How do you build a small protein that grips a surface made mostly of charged helices? The target is a TraR/DksA family transcriptional regulator from an Anaerolineae bacterium. Its binding site mixes acids and bases along the helices, with small greasy patches between them. A binder has to cover those patches while placing its own charges opposite the right partners, because a misplaced one meets its like.

Target sequence: MANERERLEQERRRTEEEIARLRSYLETELERGAGEDEDAPDTAADIYEREKTLALIRTLEDKLASIEHALHSTVVGRYGICERCGKEIEPGRLEIMPHTTLCVRCQAEVERQLGRRRPRSEDDDR

The starting binder is a 94-residue minibinder that lays two helices against the site, while a third helix stays mostly clear of it.

Starting binder: SEFEEFLEELARQLRDFQDLIDEREDEVQRRNLSDPEYPMEFVEIRMQLESIFSRFFDLKDDGPDGNPEPLRDLRRFLQDLEDEFDRFLYEIEQ

A model of the two together, with the target as the first chain:
Amino acid sequence: MANERERLEQERRRTEEEIARLRSYLETELERGAGEDEDAPDTAADIYEREKTLALIRTLEDKLASIEHALHSTVVGRYGICERCGKEIEPGRLEIMPHTTLCVRCQAEVERQLGRRRPRSEDDDR
Amino acid sequence: SEFEEFLEELARQLRDFQDLIDEREDEVQRRNLSDPEYPMEFVEIRMQLESIFSRFFDLKDDGPDGNPEPLRDLRRFLQDLEDEFDRFLYEIEQ
């Protein structure tokens, strides 16, 4: 009955901890702005790992925002309702990804728009 | 039906793996086996699993008449991810 709320709270705590650990890792192990080793050149592996860590943090911050939104939705009685179309999100999807805000169809639509947005809106004589 | 049984089994495998990841991360932290790189590996594996879930829900709506090859590929990818996780866990215990 309250299982989804418990999973969201657990997921929020885990996501917050992951962000904190990755930021600490970035700042203490990968960051060169502190002046401790300013003369040493970064290796290709160091640059890759720093960029990968930053991308992961950004993704986790987006996930945290979705978790917070999903938690709010449980309070107002809208949990499991797709933000785009207003239809019910598949229950199995919510069980596994309790923070998801879009149904499968709308998620695919967003992904398609991201992949096809540059030339299609102005090419009417196709 | 066999198609529905396949989907239910794959969904169960996905859920079980998600629970396993959570359980093993808790165990790693309790045993103080932490290395700065471990949080990144857990995050990466979880993100890949979320991608597999998203793909699974896209594909299951095709029904039994849909092309089965993408679902078989997805199960293979899950197995590869599970193997990767097992190797990671083995390394941190050494």
């Amino acid at each position: 009955m309250a299982n989804e709320r418990e999973r969201l709270e657990q997921e929020r705590r885990r996501t917050e901890e992951e962000i904190a650990r990755l930021r600490s890792y970035l700042e203490t192990e990968l960051e060169r702005g502190a002046g401790e080793d300013e003369d040493a050149p970064d290796t290709a592996a160091d640059i890759y790992e720093r960029e990968k860590t930053l991308a992961l943090i950004r993704t986790l911050e987006d996930k945290l925002a979705s978790i917070e939104h999903a938690l709010h939705s449980t309070v107002v009685g809208r949990y499991g309702i797709c933000e785009r179309c207003g239809k019910e999100i598949e229950p199995g999807r919510l069980e596994i990804m309790p923070h998801t805000t879009l149904c499968v169809r709308c998620q695919a639509e967003v992904e398609r728009q991201l992949g096809r947005r540059r030339p299609r809106s102005e090419d009417d004589d196709r | 039906s066999e198609f529905e049984e396949f989907l239910e089994e794959l969904a169960r495998q996905l859920r079980d793996f998600q629970d396993l990841i959570d359980e093993r991360e808790d165990e790693v932290q309790r045993r103080n086996l932490s290395d700065p790189e471990y949080p990144m590996e857990f995050v990466e594996i979880r993100m890949q699993l979320e991608s597999i879930f998203s793909r699974f829900f896209d594909l299951k709506d095709d029904g039994p008449d849909g092309n089965p090859e993408p679902l078989r590929d997805l199960r293979r990818f899950l197995q590869d991810l599970e193997d990767e996780f097992d190797r990671f866990l083995y390394e941190i215990e050494q």

On the target, the greasy spots are L22, L56, L60, I96, M97 and V104, and the charges around them include E11, R14, E18, R21, K52, K63 and R93. Structures and outcomes alike are computed, not measured: each verdict reflects how favorably a structure prediction model rates that variant's interface.

What happens when the middle of the binder's helix 2 is trimmed and a polar group is enlarged further along? The first mutant is V43A+S54N. V43 packs on the target's E18 and L60, while S54 only grazes R93, M97, Q107 and E111. The pair is predicted to be harmless, with no real change, so the start remains the running best. A43 now makes only slight contact with L22 and L56, but N54 hydrogen-bonds to R93. Perhaps the new polar contact offsets the lost packing, though the pair can't be split.

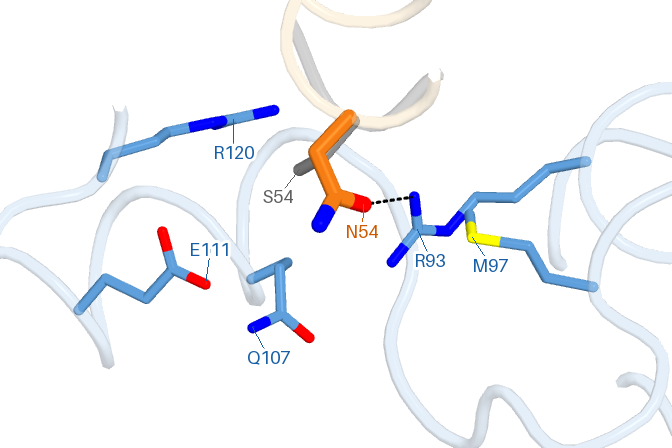
S54N in close-up, with the old side chain gray, the new one orange, and the target's R93, M97, Q107, E111 and R120 blue. In every panel, a dashed line is a polar contact in that particular model; the discussion ignores those that don't recur across predictions.

Can the same helix take more charge? This mutant is Q29S+V43R+F57D+D58E. On the starting design, Q29 packs on the target's R21, V43 on E18 and L60, F57 on G92, R93 and V104, and D58 on V104, close to the like charge of E111. The set is predicted to be harmful, and it is dropped. The model settles on no reliable placement for the new side chains, so contacts can't explain the result. A plausible reason is that V43R and F57D put charges where greasy side chains had covered greasy neighbors.

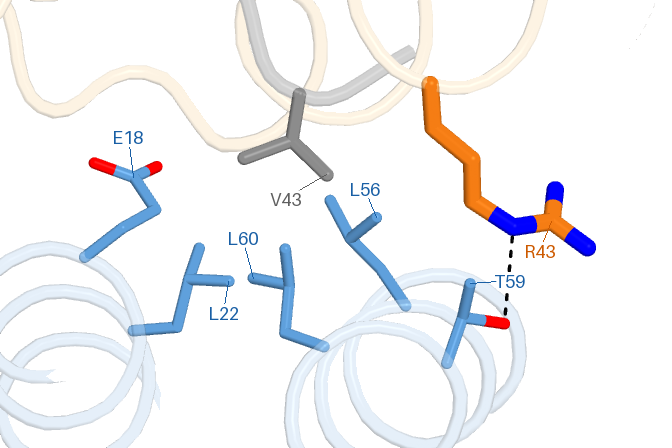
V43R in close-up, with the target's E18, L22, L56, T59 and L60.

Is a salt bridge worth more than a greasy contact at position 44? Q29K+E44L tests helix 1 and helix 2 together. Q29 packs on the target's R21, while E44 pairs with K52 and packs on L56. The mutant is predicted to be harmless, neither gaining nor losing noticeably, and the running best stands. K29 still packs on R21 despite the like charge, and L44 keeps L56 but gives up K52. Leucine's greasy match to L56 may make up for the lost charge pair.

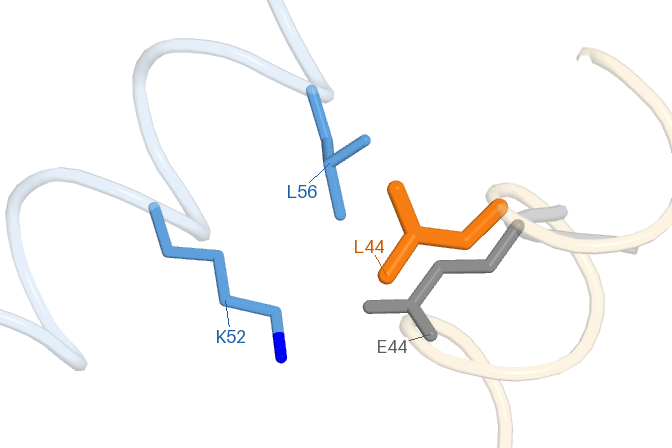
E44L in close-up, with the target's K52 and L56.

What does S54N do when V43 is left alone? Here it comes with F77K, on helix 3, where F77 has no steady contact with the target. S54 still only grazes R93, M97, Q107 and E111. S54N+F77K is predicted to be helpful and becomes the running best. N54 again hydrogen-bonds to R93, and K77 touches nothing on the target. Nearby, E50 trades its salt bridge with K63 for a hydrogen bond to H99. Asparagine's larger polar side chain is a likely contributor, but F77K could matter too.

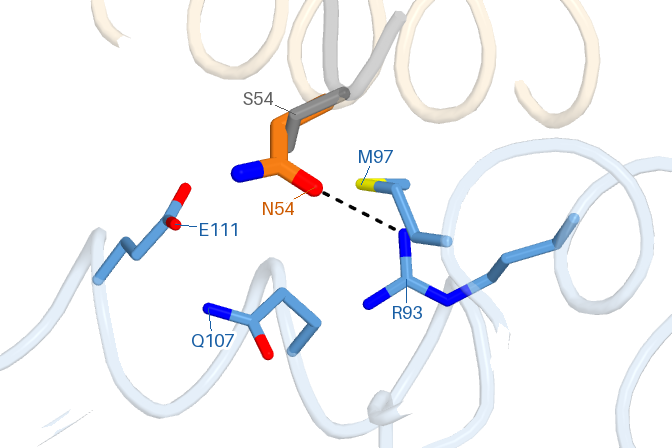
S54N in close-up, beside the target's R93, M97, Q107 and E111.

Does the loop before helix 2 need its proline? P36 sits there, just brushing the target's Y25, and this mutant carries the single mutation P36A. It is predicted to be helpful, and it joins the running best. A36 packs on Y25 and E29, and R46 now packs on R14, although D61 loses V104. With only one mutation, the credit is clear: the smaller side chain probably lets the loop sit more snugly against the target.

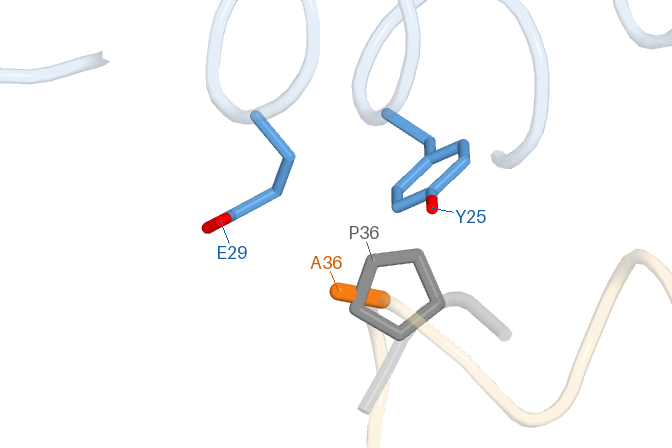
P36A in close-up, with the target's Y25 and E29.

How much do the charges in the middle of helix 2 matter? R46Q+E50R changes two of them. R46 forms a salt bridge with the target's E18 and packs on R14, a like charge, while E50 packs on M97 and hydrogen-bonds to H99. The mutant is predicted to be severely harmful, so both mutations are discarded. Neither new side chain has a trustworthy placement. One likely factor is that neutral glutamine can't replace the charge pair with E18.

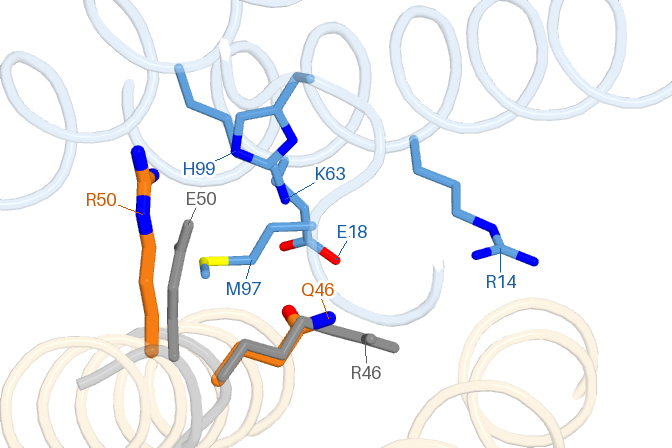
R46Q and E50R in close-up, with the target's R14, E18, K63, M97 and H99.

If alanine suits position 36, would a large aromatic suit it better? A36F+P39Q tries that, with a polar swap at the start of helix 2. A36 packs on the target's Y25 and E29, and P39 only skims L22. The pair is predicted to be harmful, and the running best keeps A36 and P39. Yet F36 packs on L22 and Y25, and Q39 packs on R21 and hydrogen-bonds to it. These contacts look respectable, so they don't explain the loss.

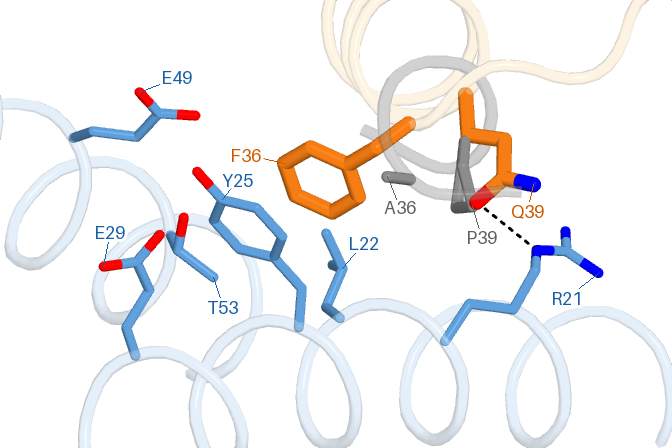
A36F and P39Q in close-up, with the target's R21, L22, Y25, E29, E49 and T53.

Can helix 2 swap its charges for smaller or greasier groups? The mutant is Y38V+E44G+R46F+K60R. Y38 has no steady contact, E44 pairs with the target's K52 and packs on L56, R46 pairs with E18 and packs on R14, and K60 pairs with E90. Together the mutations are predicted to be very harmful, and none is kept. The model gives no dependable placement for any of them. Glycine and phenylalanine can't form the salt bridges that E44 and R46 made, which probably contributes.

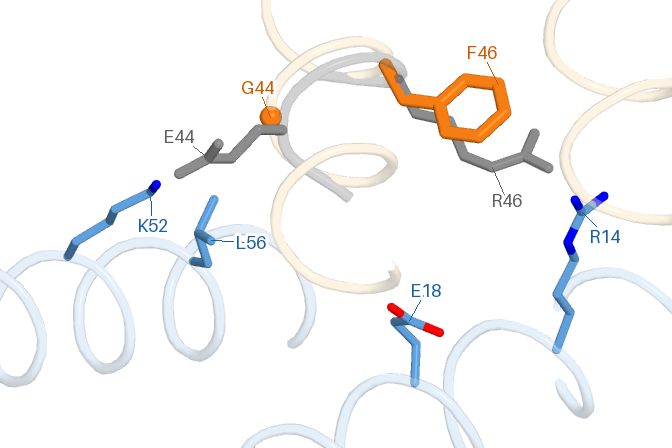
E44G and R46F in close-up, with the target's R14, E18, K52 and L56.

Is E25, on helix 1, a help or a hindrance? It forms a salt bridge with the target's R21 but lies close to E18, a like charge. The single mutation E25V removes both effects. It is predicted to be harmful, and E25 stays. V25 packs on R14, D26 gains a salt bridge with R14, and Y38 packs on R21. Those gains evidently don't compensate, probably because valine can't pair with R21.

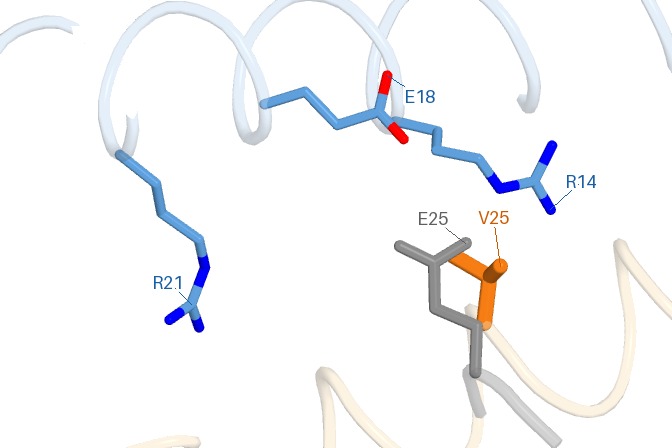
E25V in close-up, with the target's R14, E18 and R21.

What if the greasy side of helix 2 is reshaped? M40P+M47L+D61Y+D73R does this, adding a change on helix 3. M40 packs on the target's L22, K52 and L56, M47 packs on L56 and T59, D61 pairs with R105, and D73 touches nothing. The set is predicted to be helpful, and all four mutations are carried forward. P40 packs on Y25, L47 on T59 and L60, and Y61 on E90 and V104, while R73 stays clear. An aromatic at 61 suits greasy V104, but nothing here isolates its share.

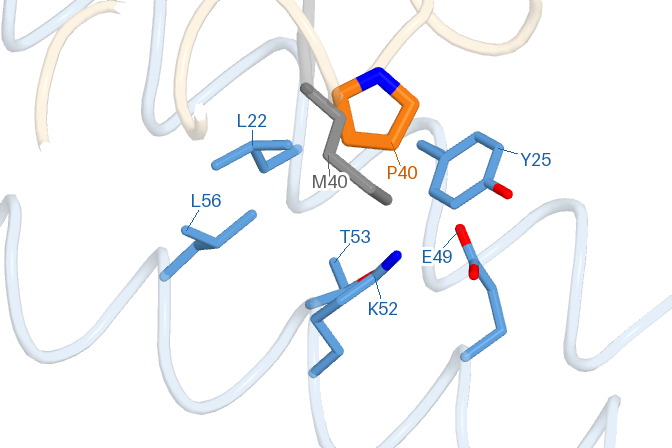
M40P in close-up, with the target's L22, Y25, E49, K52, T53 and L56.

Can E25 be reversed in charge while R46 becomes aromatic? In E25R+R46Y, the old E25 pairs with the target's R21 near E18, and the old R46 pairs with E18 near R14. The mutant is predicted to be gravely harmful, and the running best is unchanged. R25 lands against R14, another positive charge, while Y46 makes only faint contact with E11 and K63. Losing both salt bridges is a likely cause.

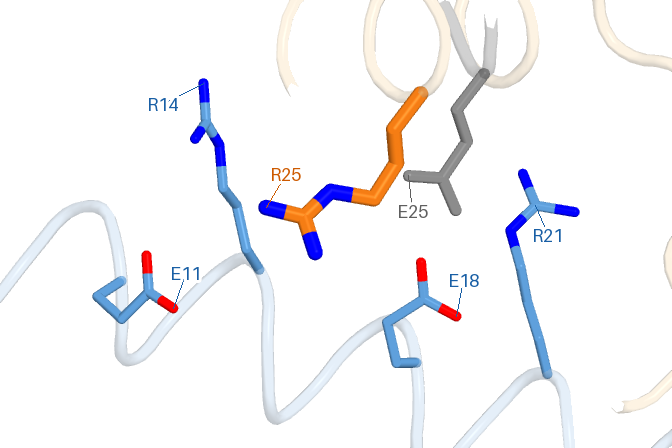
E25R in close-up, with the target's E11, R14, E18 and R21.

Would gentler substitutions be tolerated? E25D+D35Q+E50K+F53Y mixes three conservative swaps with one charge reversal. E25 pairs with the target's R21, D35 packs on R21, E50 pairs with K63, packs on M97 and hydrogen-bonds to H99, and F53 packs on I96. The mutant is predicted to be strongly harmful and goes no further. D25 loses R21 but stays near E18, Q35 and Y53 keep their packing, and K50 keeps only M97. A positive side chain can't pair with K63, which may be much of the trouble.

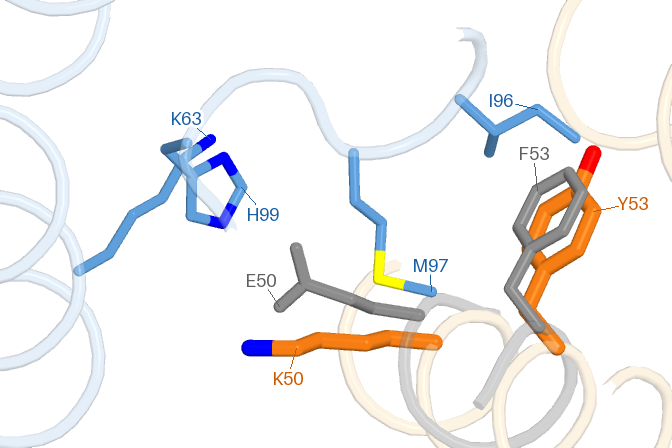
E50K and F53Y in close-up, with the target's K63, I96, M97 and H99.

How particular is the far end of the interface? Q18E+F53R+N54D+F57W alters four positions. Q18 barely reaches the target's I96, F53 packs on it, N54 hydrogen-bonds to R93 and packs on M97, and F57 packs on G92, R93 and I96. The set is predicted to be harmful, and the running best is kept. E18 and R53 of the binder have no steady contact, D54 retains only M97, and W57 only I96. Charged arginine is a poor match for greasy I96, a probable part of the loss.

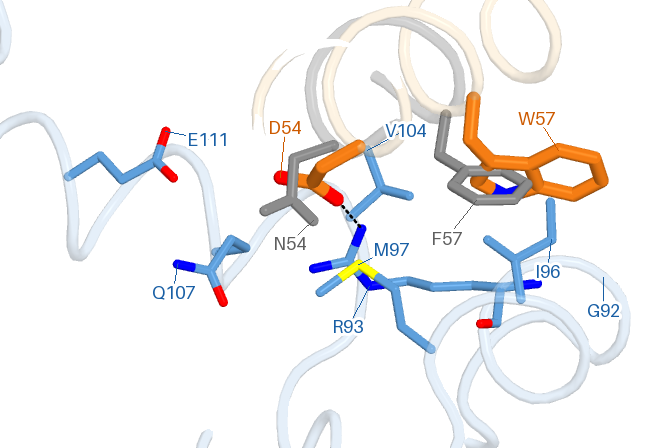
N54D and F57W in close-up, with the target's G92, R93, I96, M97, V104, Q107 and E111.

Would more grease in the middle of helix 2 help? V43L+E50F adds bulk at both positions. V43 packs on the target's E18, L22 and L60, and E50 pairs with K63, packs on M97 and hydrogen-bonds to H99. The pair is predicted to be profoundly harmful, and neither mutation survives. No reliable placement emerges for L43 or F50. Phenylalanine can't pair with K63, a likely factor, though the extra size at 43 may also hurt.

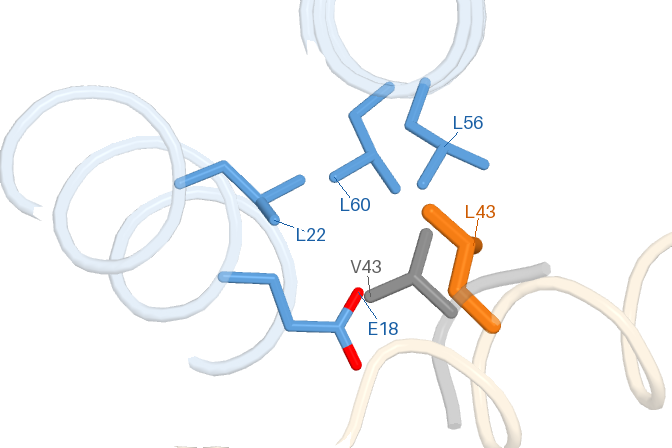
V43L in close-up, with the target's E18, L22, L56 and L60.

What about alanine at position 39, where glutamine was tried before? P39A comes with F88L on helix 3, and neither P39 nor F88 has a steady contact with the target. The mutant is predicted to be helpful and becomes the running best. A39 packs on R21, while L88 still touches nothing. Around it, A36 packs on Y25, P40 on L22 and V43 on L56, though Y38 loses R21 and E44 loses L56. Small alanine may allow a closer fit here, but F88L shares the result.

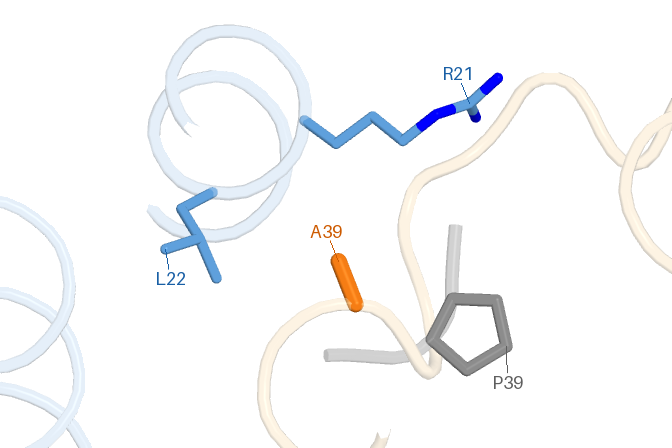
P39A in close-up, with the target's R21 and L22.

Does E25V deserve a second look in this changed setting? E25 no longer has a steady contact, and the mutation now comes with D58A. D58 packs on the target's V104 and pairs with R117. E25V+D58A is predicted to be helpful, and both mutations are adopted. V25 touches nothing steadily and A58 only brushes V104, so the direct contacts don't explain the gain. Elsewhere, Q29 hydrogen-bonds to R21, D35 pairs with R21, and E44 packs on L56 again. With no R21 salt bridge left at 25 to lose, valine probably costs less than it did before.

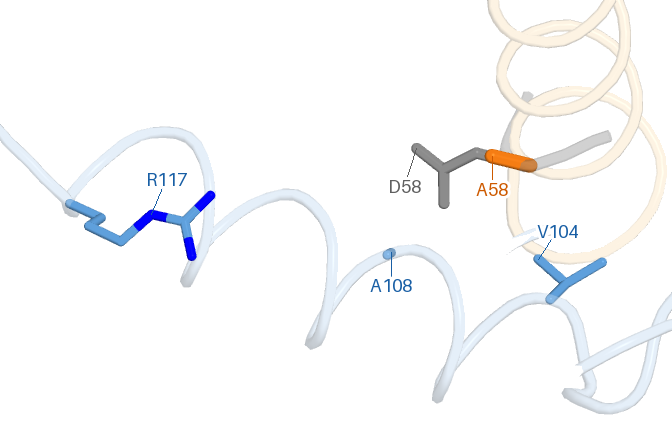
D58A in close-up, with the target's V104, A108 and R117.

This last mutant is the overall best, and its interface is predicted to be far better than the starting design's.

Final binder: SEFEEFLEELARQLRDFQDLIDERVDEVQRRNLSDAEYAPEFVEIRLQLESIFNRFFALKYDGPDGNPEPLRRLRRKLQDLEDEFDRLLYEIEQ

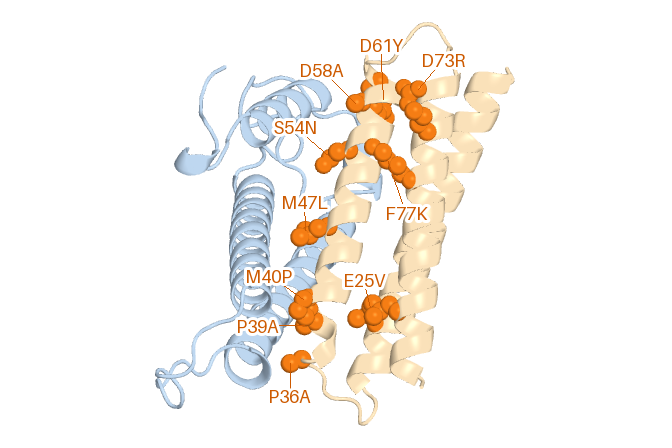
The whole final complex, with the target pale blue, the binder pale orange, and the side chains that differ from the start shown as orange spheres.

What does this target want from a binder? The predictions favor a greasy, medium-sized side chain at 43, where valine packs among L22, L56 and L60. Arginine and leucine there both appear in harmful sets, while alanine appears in a harmless one. They also favor aromatics at 53 and 57 against I96 and its neighbors, and at 61 against V104, with asparagine at 54 to reach R93.

Charge matters as much as grease. The predictions favor a positive side chain at 46 facing E18 and a negative one at 50 facing K63. Every set that replaces either is strongly harmful, though each included other mutations. R21 also wants polar or acidic company, which Q29 and D35 supply in the final design. E25 is worth keeping while it pairs with R21, but seems dispensable once that contact is gone.

Near the start of helix 2, the predictions favor small residues: alanine at 36, on the strength of a single mutation, and probably alanine at 39. What to avoid is bulk at 36, charge on the greasy patches, and the loss or reversal of the charges at 46 and 50.